Q: What surface of the target does this nanobody cover? The target is a PEGA domain-containing protein from Gammaproteobacteria.

Target: MPIYAIVEDDGTISRVHSTPDLYVEASPDVTDATHYYDRDSREIREKLPAEVSASVDGLTITLVGVPVGALVDIRGHRQQAESDTLTVEVDAPGQYDIRVHGVPRYLDAALTVEV

Starting nanobody: QVQLVESGGGLVQAGDSLRLSCAASGRTFSLGAMAWFRQAPGKEREFVAAINWNSDFTYYADSVRGRFTISKDNAKNTVNLRMNSLKSEDTAIYYCAALRRRRFYWLDRESSYDYWGQGTQVTVSS

Predicted complex (target, then binder):
């Protein structure tokens, strides 16, 4: 397994590992918010939209279509989705603002659910 | 119905700040959120920032996070966008948008928004 060193301008070695810093040619439109690097295809690709839907039954919010592994933030609480479905119990009616993020191939998203 | 009128656009230099304002009129008590979108020449209209009308939740596109601030004044039915550290890539027509309150909506998707202003031009020269 090859080892790579990154040498600073003064000759110091700052980092050594089997996977060096990767440089990939990219168009000017590429950003870390809209694109990701797919290591299997070795290409920069556009992020996919998350296709999350929400339903409410009483004080229970059910999210379906959540990217597996995504972080879901609600009212200061963060949960990681272990499947494409996440059920959240809340303690009062009201507006609940939800962030879904943390999976590189998916766009971050914000949605609001009223309970 | 809700009507939206943007103001505050103009020509500025890179590094400058600019403040956009959006005045909402009509049935504003029915709003769930307001947002700014922008469209640069030759590009699709893109999300910039959103604010819930009935809470203090804000959400930003990553390209503007840390530089732009969305705020509201429910009593005056206005939403503002303070744009700091402007770059040439911020040049666009900026649109104010609003959505009706409902059980479920995406804050950052154009399709969620029911009402749109006519837009105000922001041009950032180098």
């Amino acid at each position: 397994m090859p080892i790579y060193a990154i040498v600073e301008d003064d000759g110091t070695i700052s980092r050594v590992h089997s996977t060096p810093d990767l440089y990939v040619e990219a168009s000017p439109d590429v950003t870390d918010a809209t694109h990701y690097y797919d290591r299997d295809s070795r290409e920069i690709r556009e992020k996919l939209p998350a296709e999350v839907s929400a339903s409410v039954d009483g004080l229970t919010i059910t999210l379906v279509g959540v990217p597996v592994g995504a972080l879901v933030d609600i009212r200061g609480h963060r949960q990681q989705a272990e499947s494409d479905t996440l059920t959240v119990e809340v303690d009062a009616p009201g507006q609940y603002d939800i962030r879904v993020h943390g999976v590189p191939r998916y766009l971050d998203a914000a949605l609001t659910v009223e309970v | 119905q809700v009507q939206l009128v943007e103001s505050g656009g103009g020509l500025v230099q890179a590094g400058d700040s600019l403040r956009l304002s959006c005045a909402a009129s009509g049935r504003t008590f029915s709003l769930g959120a307001m947002a700014w979108f922008r469209q640069a020449p030759g590009k699709e209209r893109e999300f910039v920032a959103a604010i819930n009308w009935n809470s203090d939740f804000t959400y930003y596109a990553d390209s503007v996070r840390g530089r732009f601030t969305i705020s509201k004044d429910n009593a005056k039915n206005t939403v503002n966008l303070r744009m700091n550290s402007l770059k040439s890539e911020d040049t666009a027509i900026y649109y104010c948008a609003a959505l009706r309150r409902r059980r479920f909506y995406w804050l950052d998707r154009e399709s969620s928004y029911d009402y749109w202003g006519q837009g105000t031009q922001v041009t950032v020269s180098s």

A: Mostly strands. Numbering each chain sequentially, CDR3 pairs backbone to backbone with target A110, T112 and E114 and reaches across to A50–V56, while CDR2 sits over target D97 and R99. Every structure and outcome here is computed, with nothing measured experimentally.

Q: The first candidate is D108→N in CDR3, where the aspartate grazes the target's own D108, A109 and A110. Is it expected to bind less well than the start?

A: Yes, weaker binding is predicted, so the start remains the running best. No reliable pose emerges to explain why.

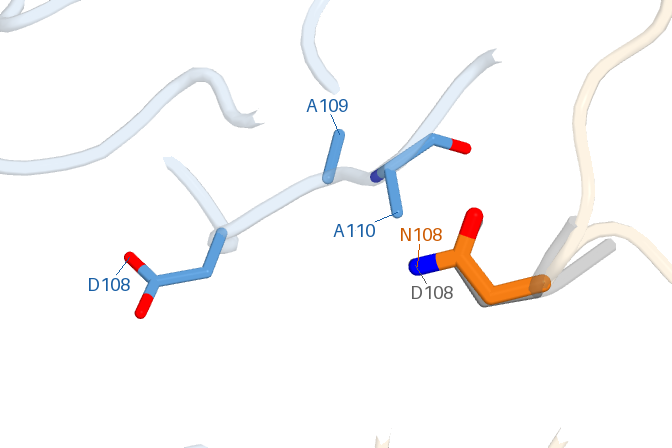
D108→N overlaid on the earlier pose near target D108, A109 and A110, with the old side chain gray, the new orange and target residues blue. Each close-up shows one of several predicted models, with close polar atoms joined by dashes; only those that persist from model to model count as bonds in the text.

Q: In CDR2, Y59 rests against target R99 and A110. Is Y59→W deleterious to predicted binding?

A: No, it is computed to be advantageous and is carried forward. Tryptophan also reaches target D108 and A109, suggesting that its larger ring covers more surface.

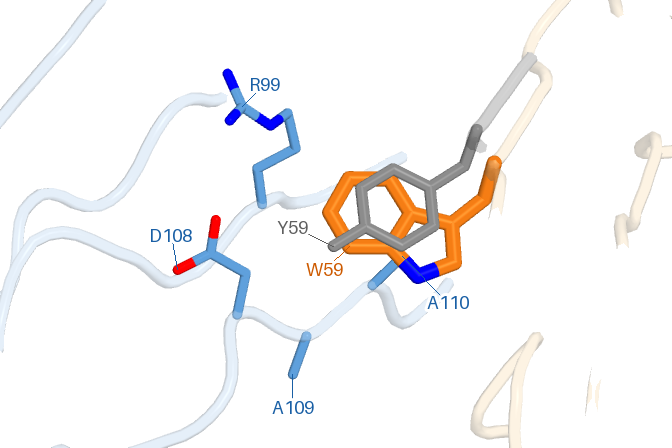
Y59→W beside target R99 and D108–A110.

Q: Next come F57→Y, R102→K, W106→L and D108→I. CDR2's F57 touches target D97 and A110. In CDR3, W106 covers target A50, V52 and A109–L111, while R102 and D108 skim the surface. Would these be expected to raise or lower binding?

A: Lower it sharply, most likely. The pose becomes uncertain. Shrinking W106 may cost packing, but no substitution is isolated.

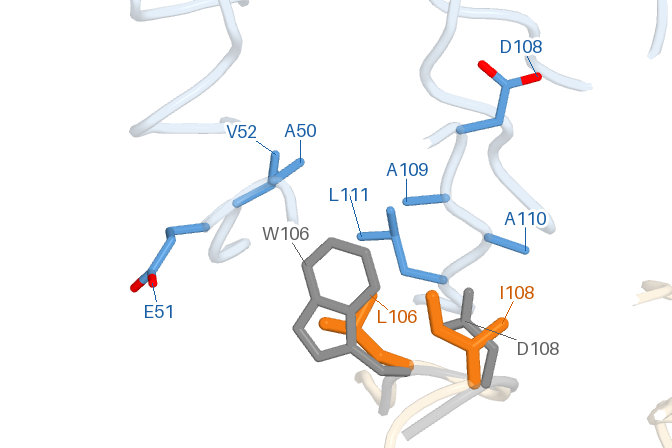
W106→L and D108→I overlaid on the earlier pose near target A50–V52 and D108–L111.

Q: CDR3's F104 contacts target S53, A54 and L111. Where does F104→Y stand relative to the running best?

A: Level in predicted binding, so it is not kept. Tyrosine trades target L111 for V113. Binder W106 gains a hydrogen bond to target V52, while binder L107 loses packing against target A110. These changes may cancel.

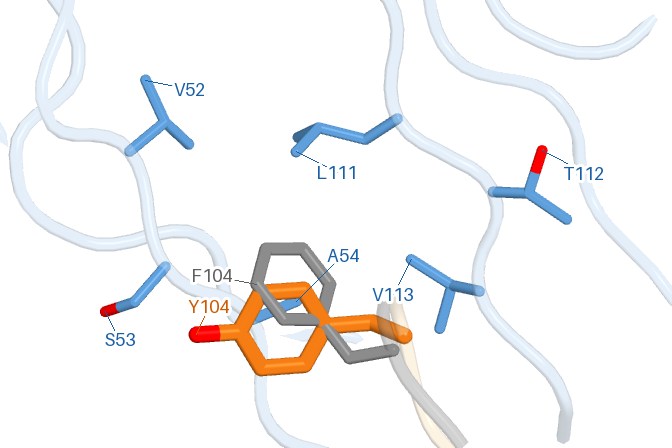
F104→Y beside target S53, A54, L111 and V113.

Q: Consider F57→N, F104→L, Y105→N and L107→I. The phenylalanines contact the target as before, while CDR3's Y105 and L107 pair with the backbone of target T112 and A110. Would this candidate be expected to bind less well than the running best?

A: Yes, far weaker binding is predicted, with no dependable pose. Removing three aromatic rings together plausibly strips away too much packing.

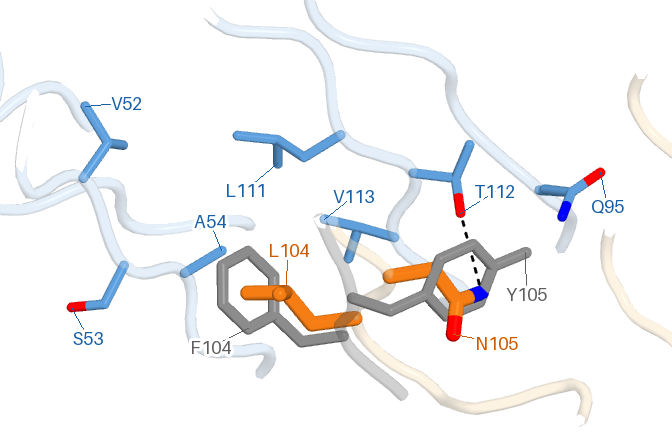
F104→L and Y105→N near target V52–A54, Q95 and L111–V113.

Q: CDR3's R101 forms a salt bridge with target E114. Is R101→G deleterious alongside F104→I, Y105→F and W106→T, which alter the rings lying over target L111 and T112?

A: Yes, severely so in the prediction, which cannot place the binder reliably. Lost charge pairing and reduced packing could both contribute.

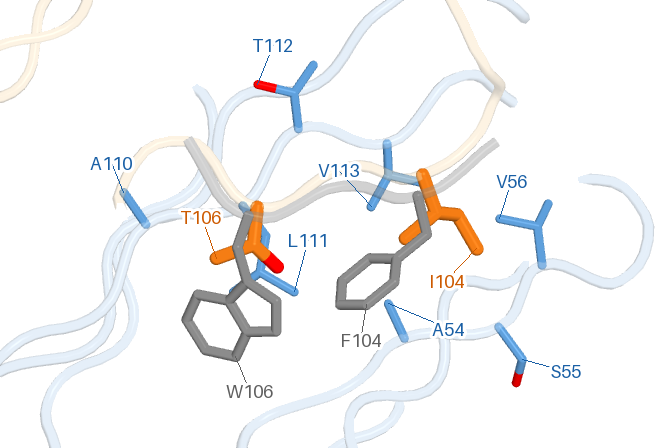
F104→I and W106→T near target A54–V56 and A110–V113.

Q: CDR2's S55 hydrogen-bonds to target Q95 and D97. Would S55→H be expected to raise or lower binding?

A: Raise it, most likely, making this the running best. Histidine keeps both bonds and adds packing against both partners, which apparently outweighs binder W59 losing contact with target D108.

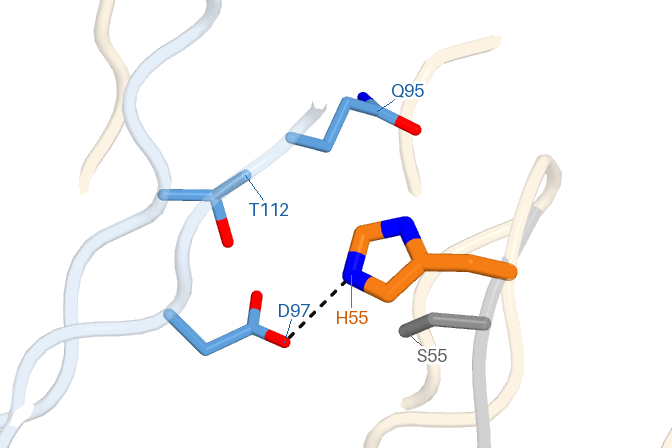
S55→H beside target Q95, D97 and T112.

Q: Binder Y105 lies against target T112 and pairs with its backbone. Where does Y105→F stand?

A: Behind the running best in predicted binding. Those contacts persist, but CDR2's N52 loses its hydrogen bonds to target D97 and T112. The tyrosine hydroxyl may help organize that polar patch.

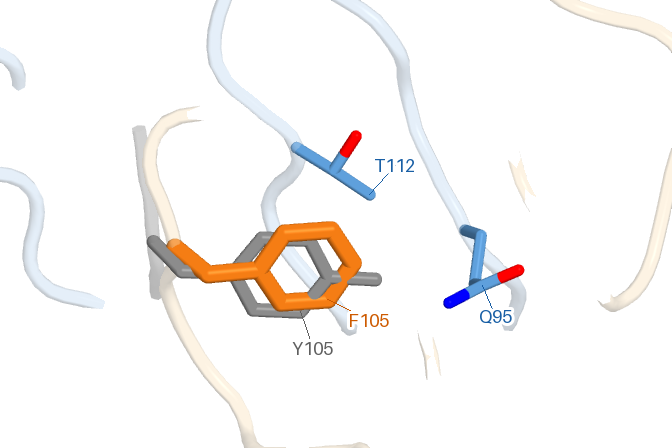
Y105→F beside target Q95 and T112.

Q: Binder W106 now hydrogen-bonds to the backbone of target V52 and covers V52 and A109–L111. Would weaker binding be expected from W106→Y?

A: No, much better binding is predicted, and the substitution is adopted. Tyrosine keeps these contacts except A110 and adds a hydrogen bond to the backbone of target A50. It probably suits a site where nonpolar side chains flank available backbone groups.

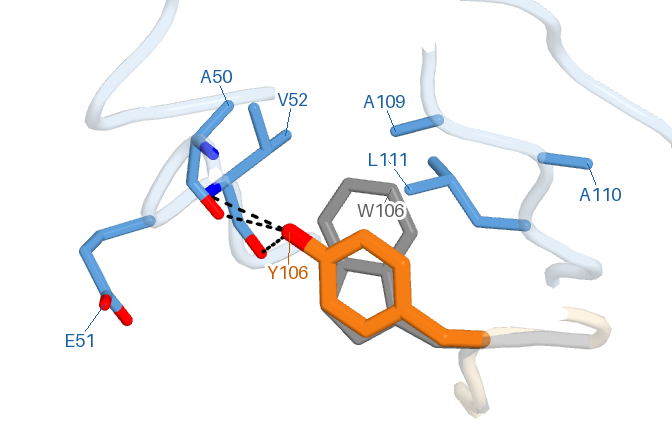
W106→Y between target A50–V52 and A109–L111.

Q: Binder W59 touches target R99 and A110, and F104 touches target S53, A54 and L111. Binder D108 and R109 bond to the target backbone at A110 and A50, respectively. Is combining W59→Y, F104→Y, D108→N and R109→Y deleterious?

A: No, it is computed to be advantageous, and all four carry forward. Y59 retains target A110, Y104 adds target V113, and N108 bonds to the backbone of target D108 and A110. Y109 keeps the A50 bond while spreading over target P49, A50, L107 and A109. That added packing may help, but the credit cannot be divided. Notably, D108→N is unfavorable alone in the starting design.

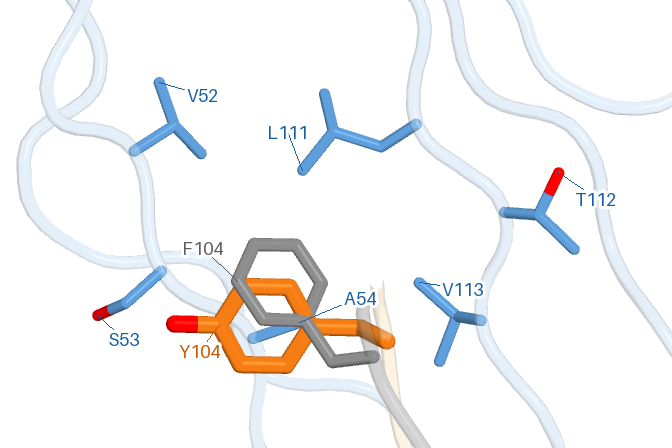
F104→Y near target V52–A54 and L111–V113.

Q: Binder Y104 contacts target S53, A54, L111 and V113. Would Y104→W be expected to raise or lower binding?

A: Lower it, most likely. Tryptophan keeps those partners and even hydrogen-bonds to the backbone of target A54, so the contacts do not explain the decline.

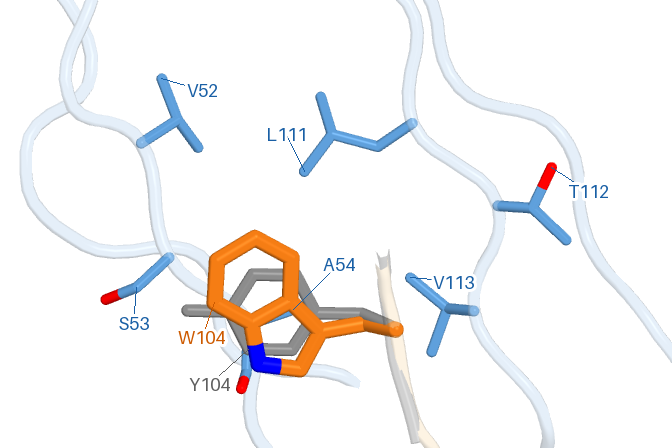
Y104→W beside target S53, A54, L111 and V113.

Q: Binder N52 and H55 bond to the patch around target D97, R101 pairs with target E114, and Y109 covers the area around target A50. Where does a candidate with N52→G, H55→G, R101→E and Y109→F stand?

A: Far behind in predicted binding, without a trustworthy pose. Glycines cannot make side-chain hydrogen bonds, and glutamate could repel target E114, though the individual effects are unresolved.

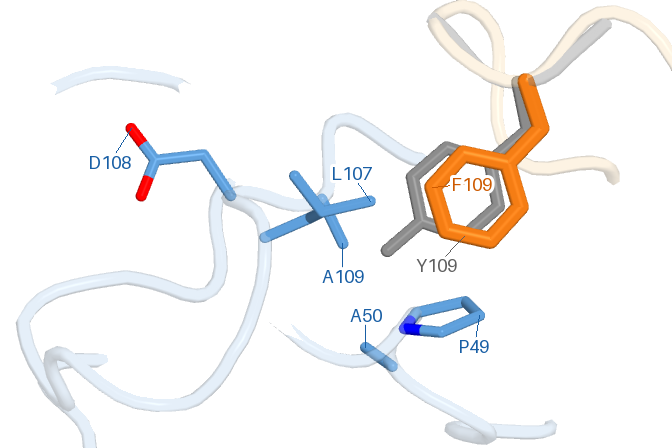
Y109→F overlaid on the earlier pose near target P49, A50 and L107–A109.

Q: Binder Y106 nestles against target V52, A109 and L111, bonding to V52's backbone. Would weaker binding be expected from Y106→E?

A: Yes, much weaker binding is predicted. Glutamate keeps only target L111, and its charge is probably costly to bury among nonpolar residues.

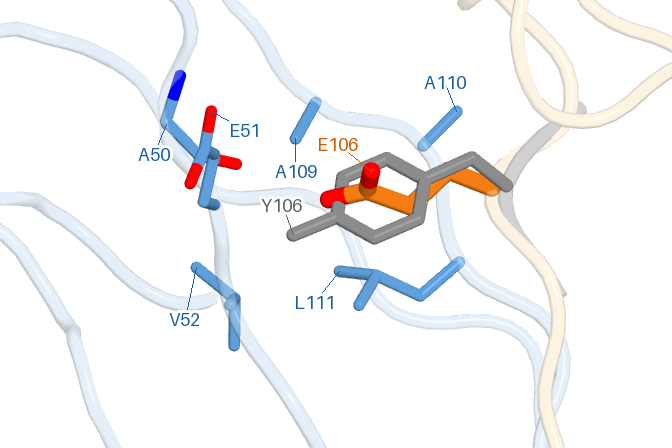
Y106→E beside target V52, A109 and L111.

Q: CDR3's R103 touches target V56 and bonds to the backbone of target E114. Binder Y59 and N108 meet target A110, and Y104 spans target S53, A54, L111 and V113. Are Y59→F, R103→K, Y104→H and N108→M jointly deleterious?

A: Yes, strongly so, as modelled. K103 loses target V56, H104 keeps only target V113, and M108 lacks the asparagine's hydrogen bonds. F59 and its CDR2 neighbors gain contacts, apparently too little to compensate.

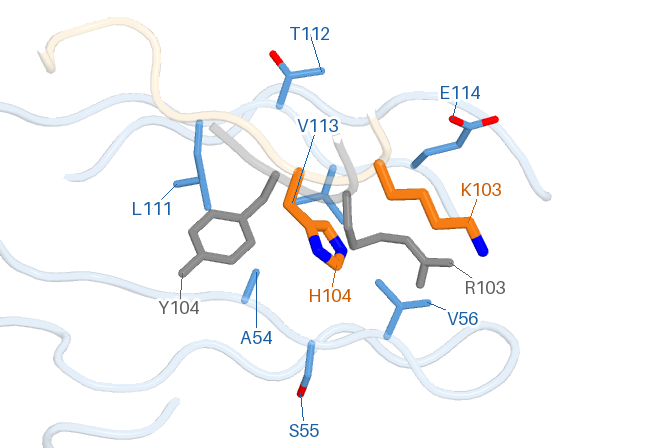
Y104→H and R103→K near target A54–V56 and L111–E114.

Q: Would R103→L alone, replacing that arginine beside target V56 and E114, be expected to raise or lower binding?

A: Neither; predicted binding is about the same, and arginine stays. Leucine loses one hydrogen bond to target E114 but preserves the backbone pairing and V56 contact, suggesting that the charge is dispensable.

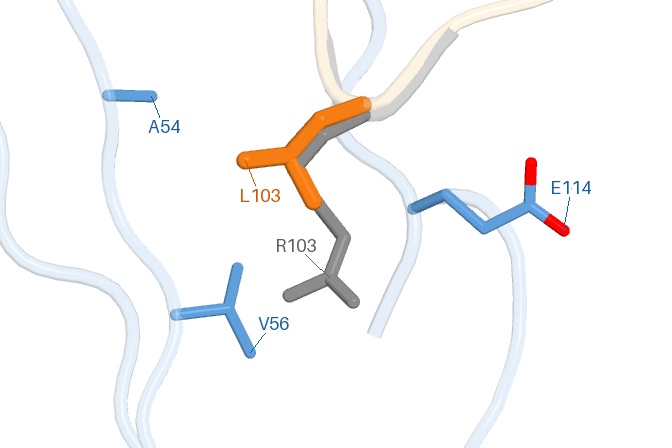
R103→L beside target A54, V56 and E114.

Q: Where does Y104→L stand, given the tyrosine's contacts with target S53, A54, L111 and V113?

A: Level with the running best in the prediction, so tyrosine stays. Leucine retains target S53 and L111, and binder Y105 gains a hydrogen bond to target Q95. A ring seems optional at binder position 104.

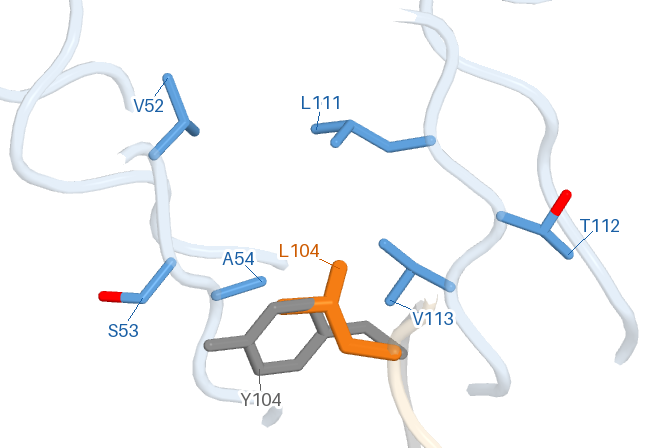
Y104→L beside target S53, A54, L111 and V113.

Q: Y106→P replaces the ring lying against target V52, A109 and L111. Would this candidate be expected to bind less well than the running best?

A: Yes, far weaker binding is predicted. Proline only brushes target A110 and L111, and binder N52 loses its bond to target D97. Proline probably cannot reach across the site and may distort the paired strand.

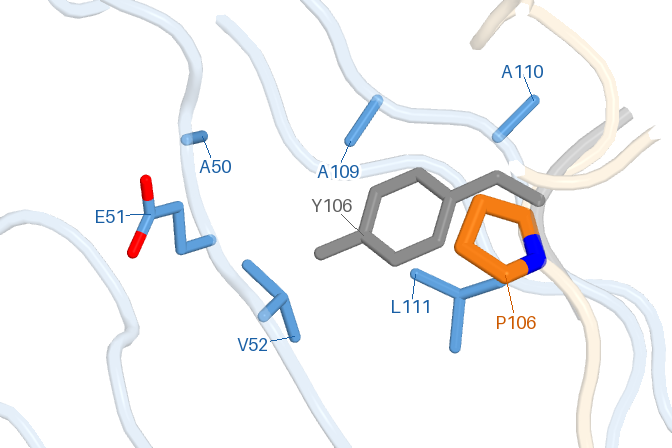
Y106→P near target A50–V52 and A109–L111.

Q: Which design is best overall?

A: The one carrying S55→H, F104→Y, W106→Y, D108→N and R109→Y, with position 59 back to tyrosine. It is predicted to bind far better than the start, and its interface is modelled with confidence.

Its sequence: QVQLVESGGGLVQAGDSLRLSCAASGRTFSLGAMAWFRQAPGKEREFVAAINWNHDFTYYADSVRGRFTISKDNAKNTVNLRMNSLKSEDTAIYYCAALRRRRYYYLNYESSYDYWGQGTQVTVSS

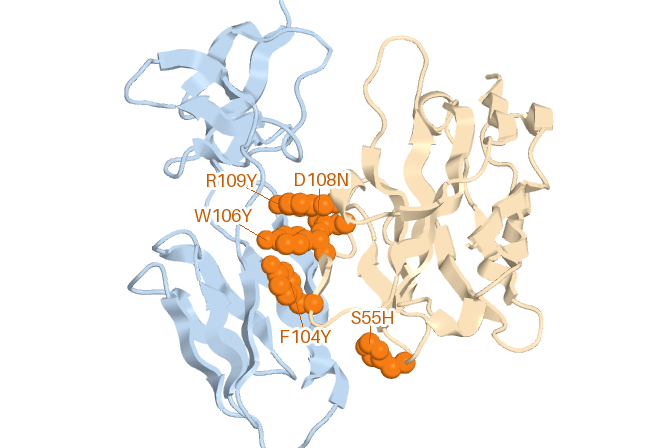
The whole complex, with the target pale blue, the binder pale orange and side chains that differ from the start as orange spheres.

Q: What does this target want from a binder?

A: The predictions favor a CDR3 that pairs with the target's strand through the backbone of positions 103, 105 and 107. The clearest side-chain preference is tyrosine at binder 106, offering both packing and hydrogen bonding. Tyrosine also beats phenylalanine at 105, and binder H55, alongside N52, suits the polar patch around target D97. Binder N108 and Y109 are supported only as part of a combination, and R101's salt bridge is never tested alone.

Binder positions 103 and 104 each tolerate leucine. The predictions disfavor tryptophan at 104, glutamate or proline at 106, and removing several interface rings or hydrogen-bonding side chains at once.